Designing a minibinder against 4a-hydroxytetrahydrobiopterin dehydratase

The target, 4a-hydroxytetrahydrobiopterin dehydratase from Piscirickettsiaceae: MSPKWKQRDKAGTLEARYEFASFDVLREFLDEVAEVAETVGHHPNLSFGREHVSVIIYAHEQSGLSDIDFALAQGIDGALLKVTQETAE

The starting binder: NNANAGELSSSVVFRLIIRRLLDALERGKTLRQMKRLIREMRRELLPKVKDGRFELEVEIEGEDEDDPAPLVNIIRFFPRPQ

Predicted complex (target, then binder):
Amino acid sequence: MSPKWKQRDKAGTLEARYEFASFDVLREFLDEVAEVAETVGHHPNLSFGREHVSVIIYAHEQSGLSDIDFALAQGIDGALLKVTQETAE
Amino acid sequence: NNANAGELSSSVVFRLIIRRLLDALERGKTLRQMKRLIREMRRELLPKVKDGRFELEVEIEGEDEDDPAPLVNIIRFFPRPQ
């Protein structure tokens, strides 16, 4: 899980914010996030505009953050790398 | 009849909603237009979701209905735990 994630144990959340200079890359990122959510079986709360995405992962289990939440965060990290590395090459 | 049209997974609906909202943002749709789009998507897509675990709530922030929407919040979109 990348250092972009802020873990709030009392709230039971993982939170990250992303800035994009290209709306096309932002669009591809969110498309990949949707695929990650399907694969993991857990969906994030999303806030997005033309230049940013904010992600909040609420704990899937009532007892707090668990492996599925971290798996979602790790998958979203992979989505970011995929869409930014494709443009860097 | 609609049972033969196929049912949509929550993930397919999640992706469709995101794509349509992104298209609307790109086109500079107003807050009013975005609220209408959300209402139409709820009417069209939610009945097609087979899994009763799916919940959707979307908010559009803004103060003026005729201004382009600056931001979309997908607040409640998740399957319930089993």

All structures and binding outcomes here are computed predictions, not laboratory measurements.

What does I74L+I75Y do to the binder's second strand, where Ile74 touches target Phe48 and hydrogen-bonds to Leu46, and Ile75 bonds to Asn45? The variant ranks about the same, so the starting design remains the parent sequence. Leu74 keeps the backbone bond and leans on Leu46, while Tyr75 rests against Asn45, apparently an even exchange.

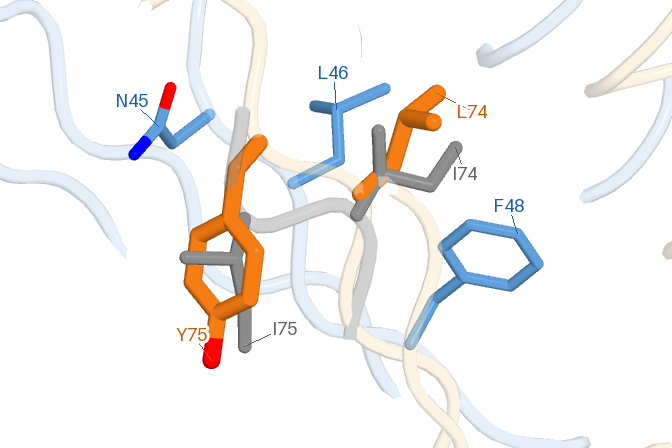
I74L+I75Y near target Asn45, Leu46 and Phe48, with old side chains gray, new ones orange and target residues blue. Each close-up shows one of several predicted models, with close polar atoms joined by dashes; the text goes by what most predictions agree on, which may be fewer bonds.

In the binder's first helix, Phe14 meets target Ala34, His43 and Leu46, while in the strand Val72 pairs with target Phe48. How does F14S+V72M fare? Predicted affinity decreases, and the changes are dropped. Both new residues only graze the target, and binder Ile74 loses its backbone bond. Lost packing and looser strand pairing could each contribute.

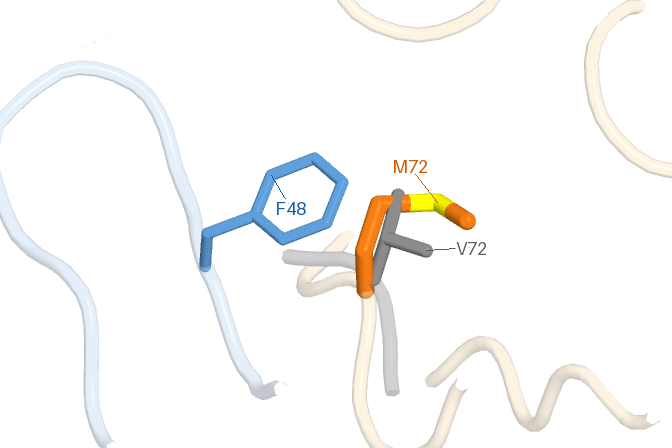
V72M beside target Phe48.

Binder Leu71 lies against target Phe48 and His52, next to Val72. What follows from L71W+V72L? The ranking hardly moves, and the parent sequence stays. Trp71 holds only His52, but Leu72 preserves the Phe48 pairing and adds a bond to Ser47, perhaps offsetting bonds lost further along the strand.

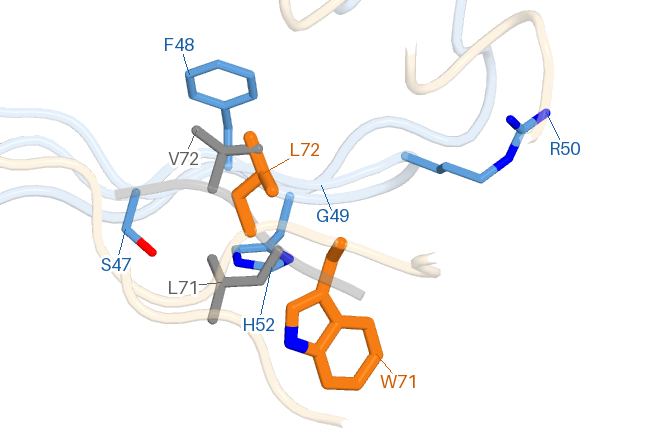
L71W+V72L with target Ser47, Phe48, Gly49, Arg50 and His52.

What about F14H+P70G, which replaces the binder's ring at target Ala34, His43 and Leu46, plus a loop proline that skims Gly49 and Arg50? It is predicted to impair binding and is set aside. His14 only brushes Leu46, suggesting that a smaller, more polar ring fills the site poorly. Gly70 skims the same residues as before, though it may loosen the loop.

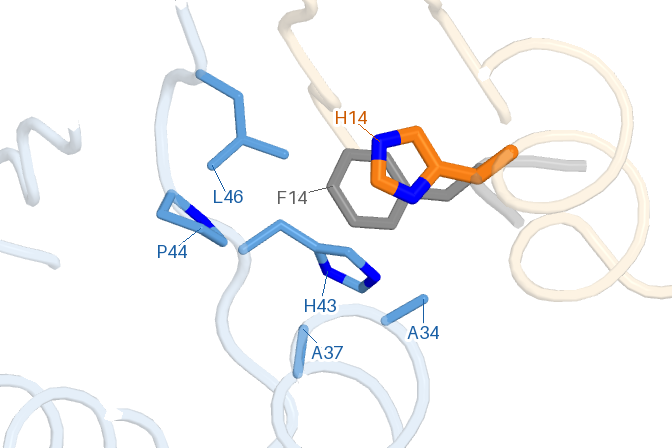
F14H among target Ala34, Ala37, His43, Pro44 and Leu46.

Binder Leu22 nestles among target Phe23, Arg27, Leu30 and Phe48, and Leu25 meets Phe48, Gly49 and Arg50. How does L22Y+L25R compare? It ranks far worse and is discarded. Tyr22 keeps the same neighbors, but Arg25 leaves Phe48 and brings positive charge close to Arg50, while binder Glu26 loses its salt bridge to Arg27. Repulsion and crowding are both plausible causes.

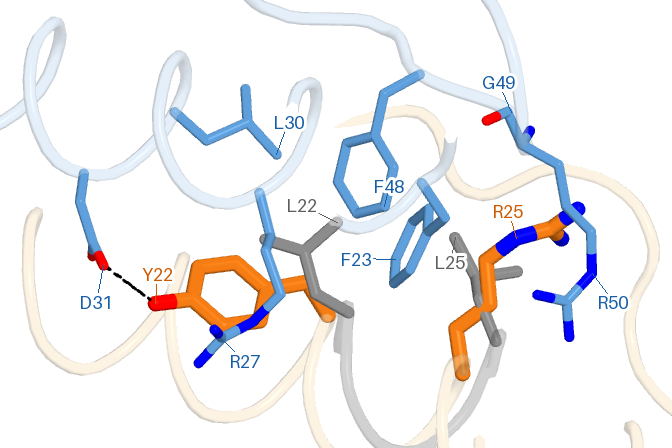
L22Y+L25R with target Phe23, Arg27, Leu30, Asp31, Phe48, Gly49 and Arg50.

What happens with P70A+F77L, given binder Pro70's faint contact with target Gly49 and Arg50, and Phe77's contact with His43? Predicted affinity is essentially unchanged, so the parent sequence stands. Both replacements make only glancing contact, which suggests that neither original side chain is essential.

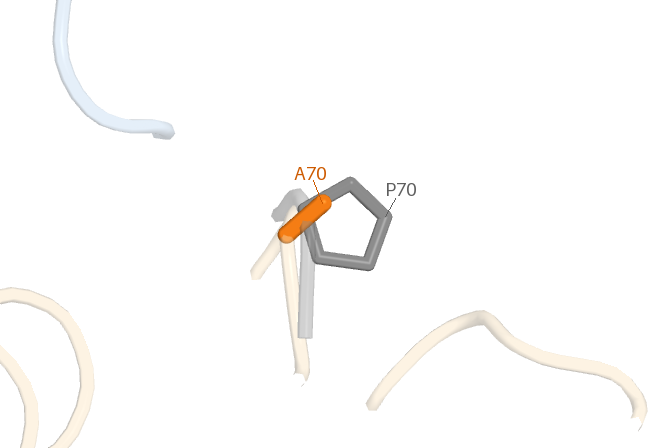
P70A, with no target residue close enough to draw.

Binder Phe14 and Phe77 both touch target His43, with Phe14 also reaching Ala34 and Leu46. What is the effect of F14Y+F77K? Predicted affinity increases, and this variant becomes the parent sequence. Tyr14 retains the ring's contacts and adds a hydrogen bond to the Pro44 backbone. Lys77 makes no lasting contact, while binder Arg76 now engages His43 and Asn45. The hydroxyl is a likely contributor, although its effect is not isolated.

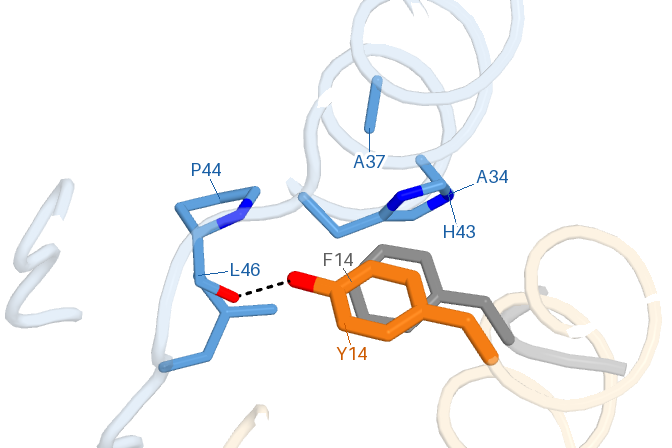
F14Y among target Ala34, Ala37, His43, Pro44 and Leu46.

Binder Arg76 now lies against target His43 with a backbone bond to Asn45, while Phe78 has no stable partner. Where does R76I+F78A rank? It ranks better, and both changes are carried forward. Ile76 makes the same contacts and Ala78 makes none, so the contacts do not explain the gain. Isoleucine's preference for strands may help.

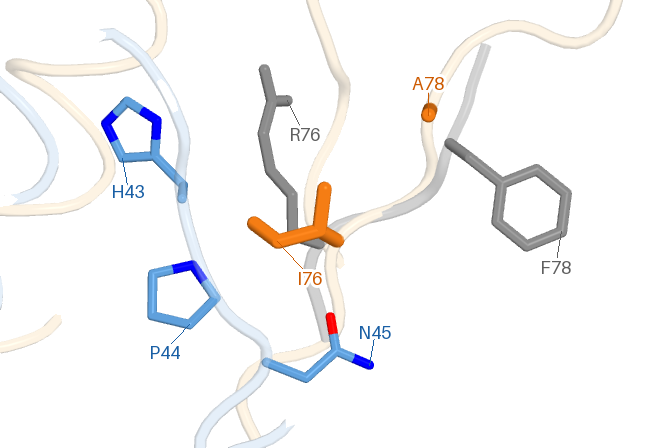
R76I+F78A near target His43, Pro44 and Asn45.

Binder Glu26 touches target Phe23 and forms a salt bridge with Arg27, close to the like-charged Asp24, while Asn73 hydrogen-bonds to Ser47. How does E26Q+N73Q turn out? It is computed to be unfavorable and is not kept. Gln26 loses the salt bridge. Gln73 bonds to Ser47 and His52, but the binder strand slips, with Ile74 replacing Val72 opposite Phe48. Either disturbance could be responsible.

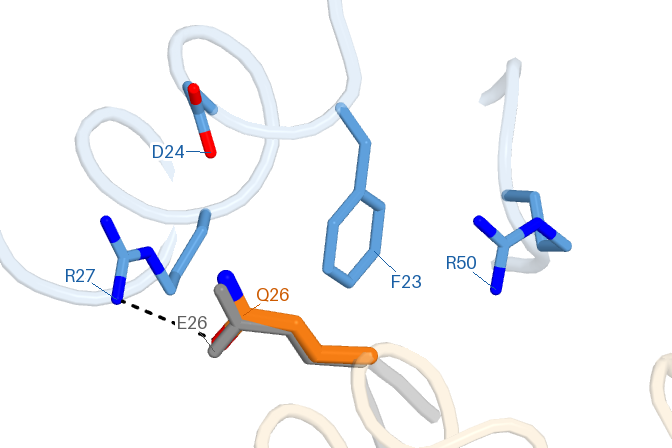
E26Q with target Phe23, Asp24, Arg27 and Arg50.

What does A5P+N73E do, replacing binder Ala5, which has no regular target contact, and Asn73, the partner of target Ser47? The variant ranks worse, leaving the parent sequence in place. Pro5 stays clear of the target, and Glu73 touches Ser47 without the hydrogen bond. That missing bond may matter, though proline could also alter the binder's own structure.

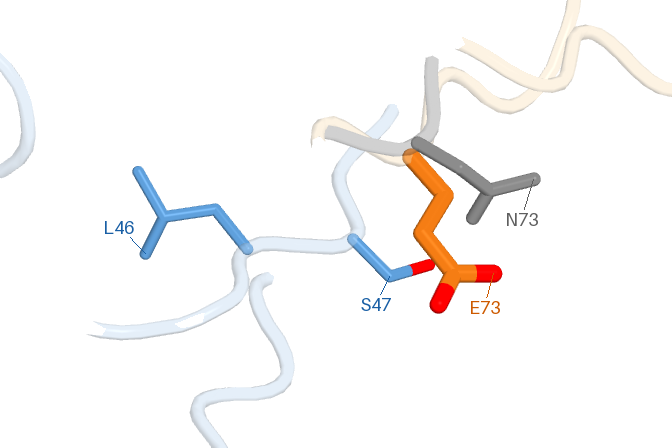
N73E beside target Leu46 and Ser47.

Binder Tyr14 covers target Ala34, His43 and Leu46 and bonds to Pro44, while Leu71 contacts Phe48 and His52. What comes of Y14E+L71Y? Predicted affinity decreases sharply, and neither change survives. Glu14 offers just a hydrogen bond to His43, Tyr71 loses touch with the target, and binder Val72 loses its backbone bond to Phe48. Nonpolar packing seems to suffer at both sites.

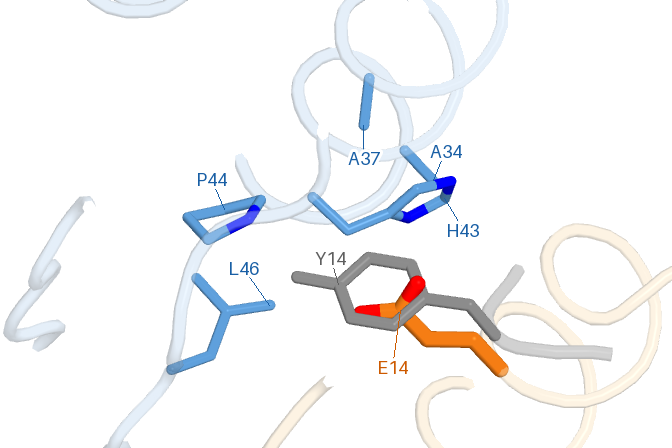
Y14E among target Ala34, Ala37, His43, Pro44 and Leu46.

Binder Leu25 now sits against target Phe23, Phe48 and Gly49 and bonds to Arg50, whereas Pro81 has no steady partner. How does L25W+P81L perform? It is computed to be strongly unfavorable and is dropped. Trp25 touches the same residues without the hydrogen bond, Leu81 reaches target His60, and the strand pairing shifts. The bulky indole may displace binder Leu71 and Val72 from Phe48.

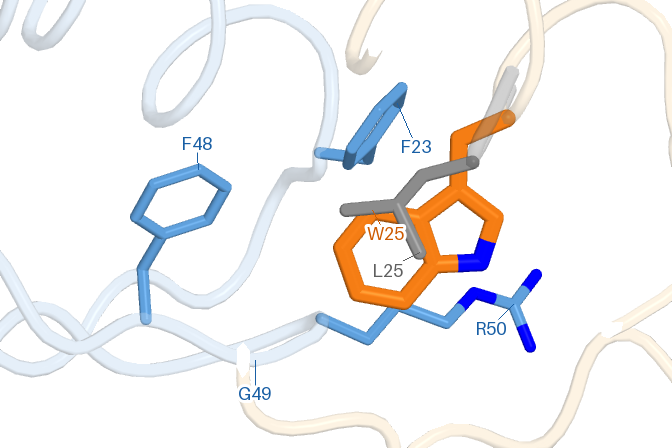
L25W with target Phe23, Phe48, Gly49 and Arg50.

What about V72I+P81M, which changes the binder valine paired with target Phe48 and the same unengaged proline? It ranks level with the parent sequence, which is retained. Ile72 reproduces the packing and backbone bond, as might be expected of another beta-branched residue, and Met81 finds no lasting contact.

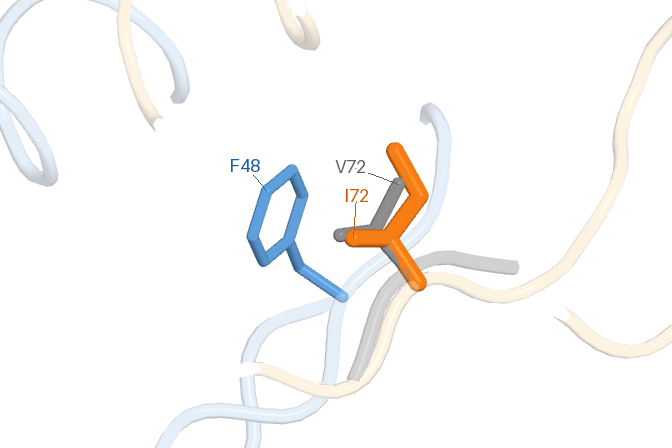
V72I beside target Phe48.

Binder Ser11 touches target Glu38 and hydrogen-bonds to His43, and Arg15 lies on Ala34, now with a salt bridge to Glu38. What is the result of S11L+R15M? It is predicted to impair binding severely and is rejected. Leu11 and Met15 still touch the target, but the hydrogen bond and salt bridge are gone. Hydrophobic side chains probably leave this polar patch unsatisfied.

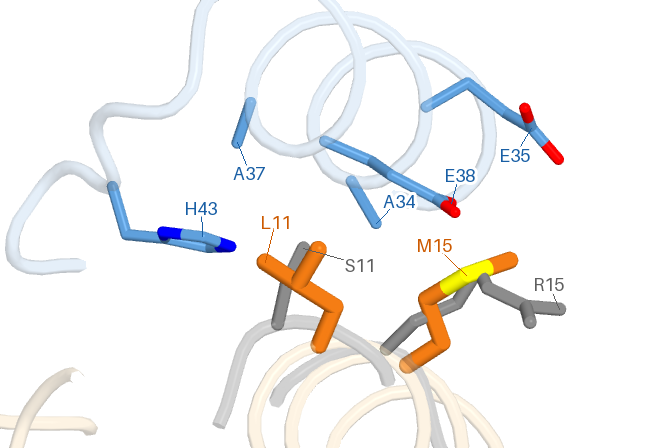
S11L+R15M with target Ala34, Glu35, Ala37, Glu38 and His43.

Binder Ile74 pairs with target Leu46 and touches Phe48, while Ile76 meets His43 and bonds to Asn45. Where does I74V+I76L land? It ranks worse, so both isoleucines stay. Val74 preserves its contacts, but Leu76 loses the Asn45 bond and binder Phe54 leaves His43. Leucine may hold this end of the strand less well, although the smaller valine could also contribute.

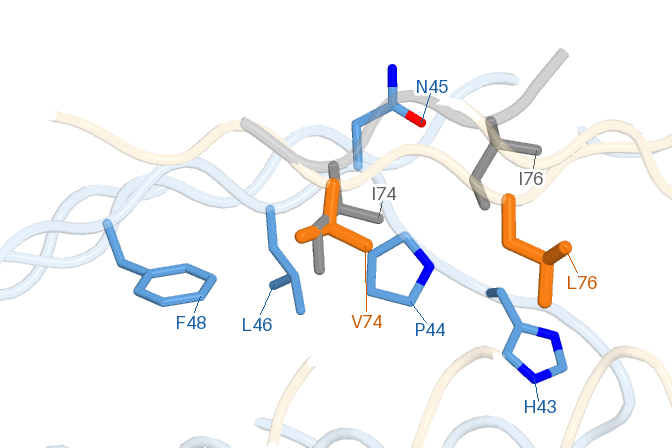
I74V+I76L with target His43, Pro44, Asn45, Leu46 and Phe48.

Binder Leu21 now only grazes target Phe48, while Leu71 rests on Phe48 and His52. How does L21K+L71A compare? Predicted affinity decreases steeply, and the parent sequence is kept. Lys21 reaches Phe48, but Ala71 loses contact with the target, and binder Val72 loses its Phe48 packing and Ile76 its Asn45 bond. Adding charge and removing bulk probably weaken the hydrophobic cluster around Phe48.

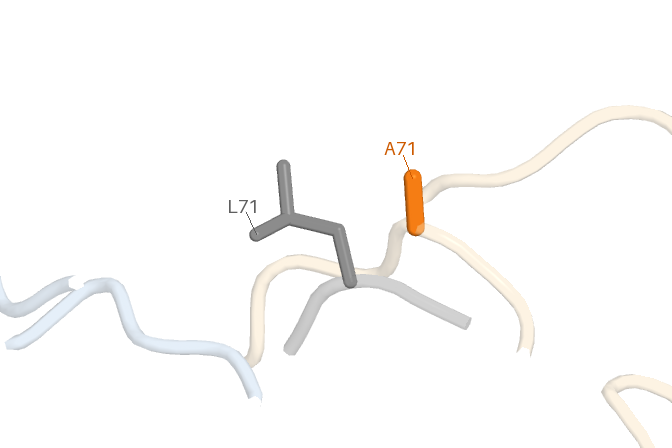
L71A, with the old binder laid onto the new pose and no target residue close enough to draw.

The best design overall carries F14Y+R76I+F77K+F78A and ranks better than the start, with a confidently predicted interface: NNANAGELSSSVVYRLIIRRLLDALERGKTLRQMKRLIREMRRELLPKVKDGRFELEVEIEGEDEDDPAPLVNIIIKAPRPQ

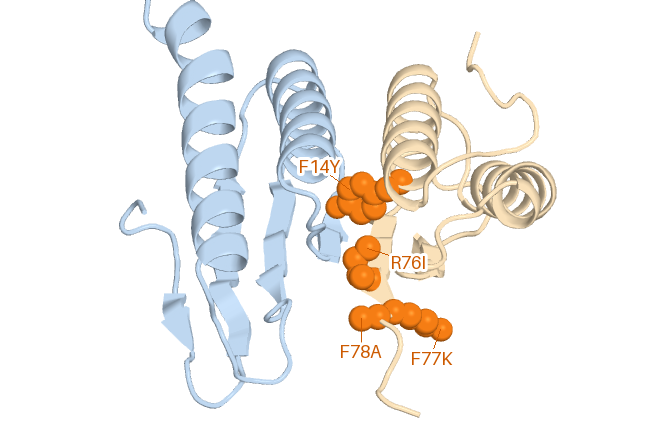
The whole final complex, with the target pale blue, the binder pale orange and side chains that differ from the start as orange spheres.

What does this target want from a binder? With the caution that every change comes paired with another, the predictions favor a helix that covers its nonpolar surface and a strand that pairs with target Asn45 to Phe48. Binder position 14 suits a large aromatic ring, preferably tyrosine, which can bond to target Pro44. Variants with serine, histidine or glutamate there all rank worse. Around target Phe23 and Phe48, the predictions favor leucines at binder positions 21, 22, 25 and 71, and argue against charge at 21 or 25, a very bulky ring at 25 and alanine at 71.

Along the binder strand, they favor valine, isoleucine or leucine at 72, asparagine at 73, isoleucine or leucine at 74 and isoleucine at 76, without slippage of the pairing. At the rim, they favor keeping the polar matches of binder Ser11, Arg15 and Glu26 with target His43, Glu38 and Arg27, respectively. Binder positions 77 and 78 appear to need no aromatic ring.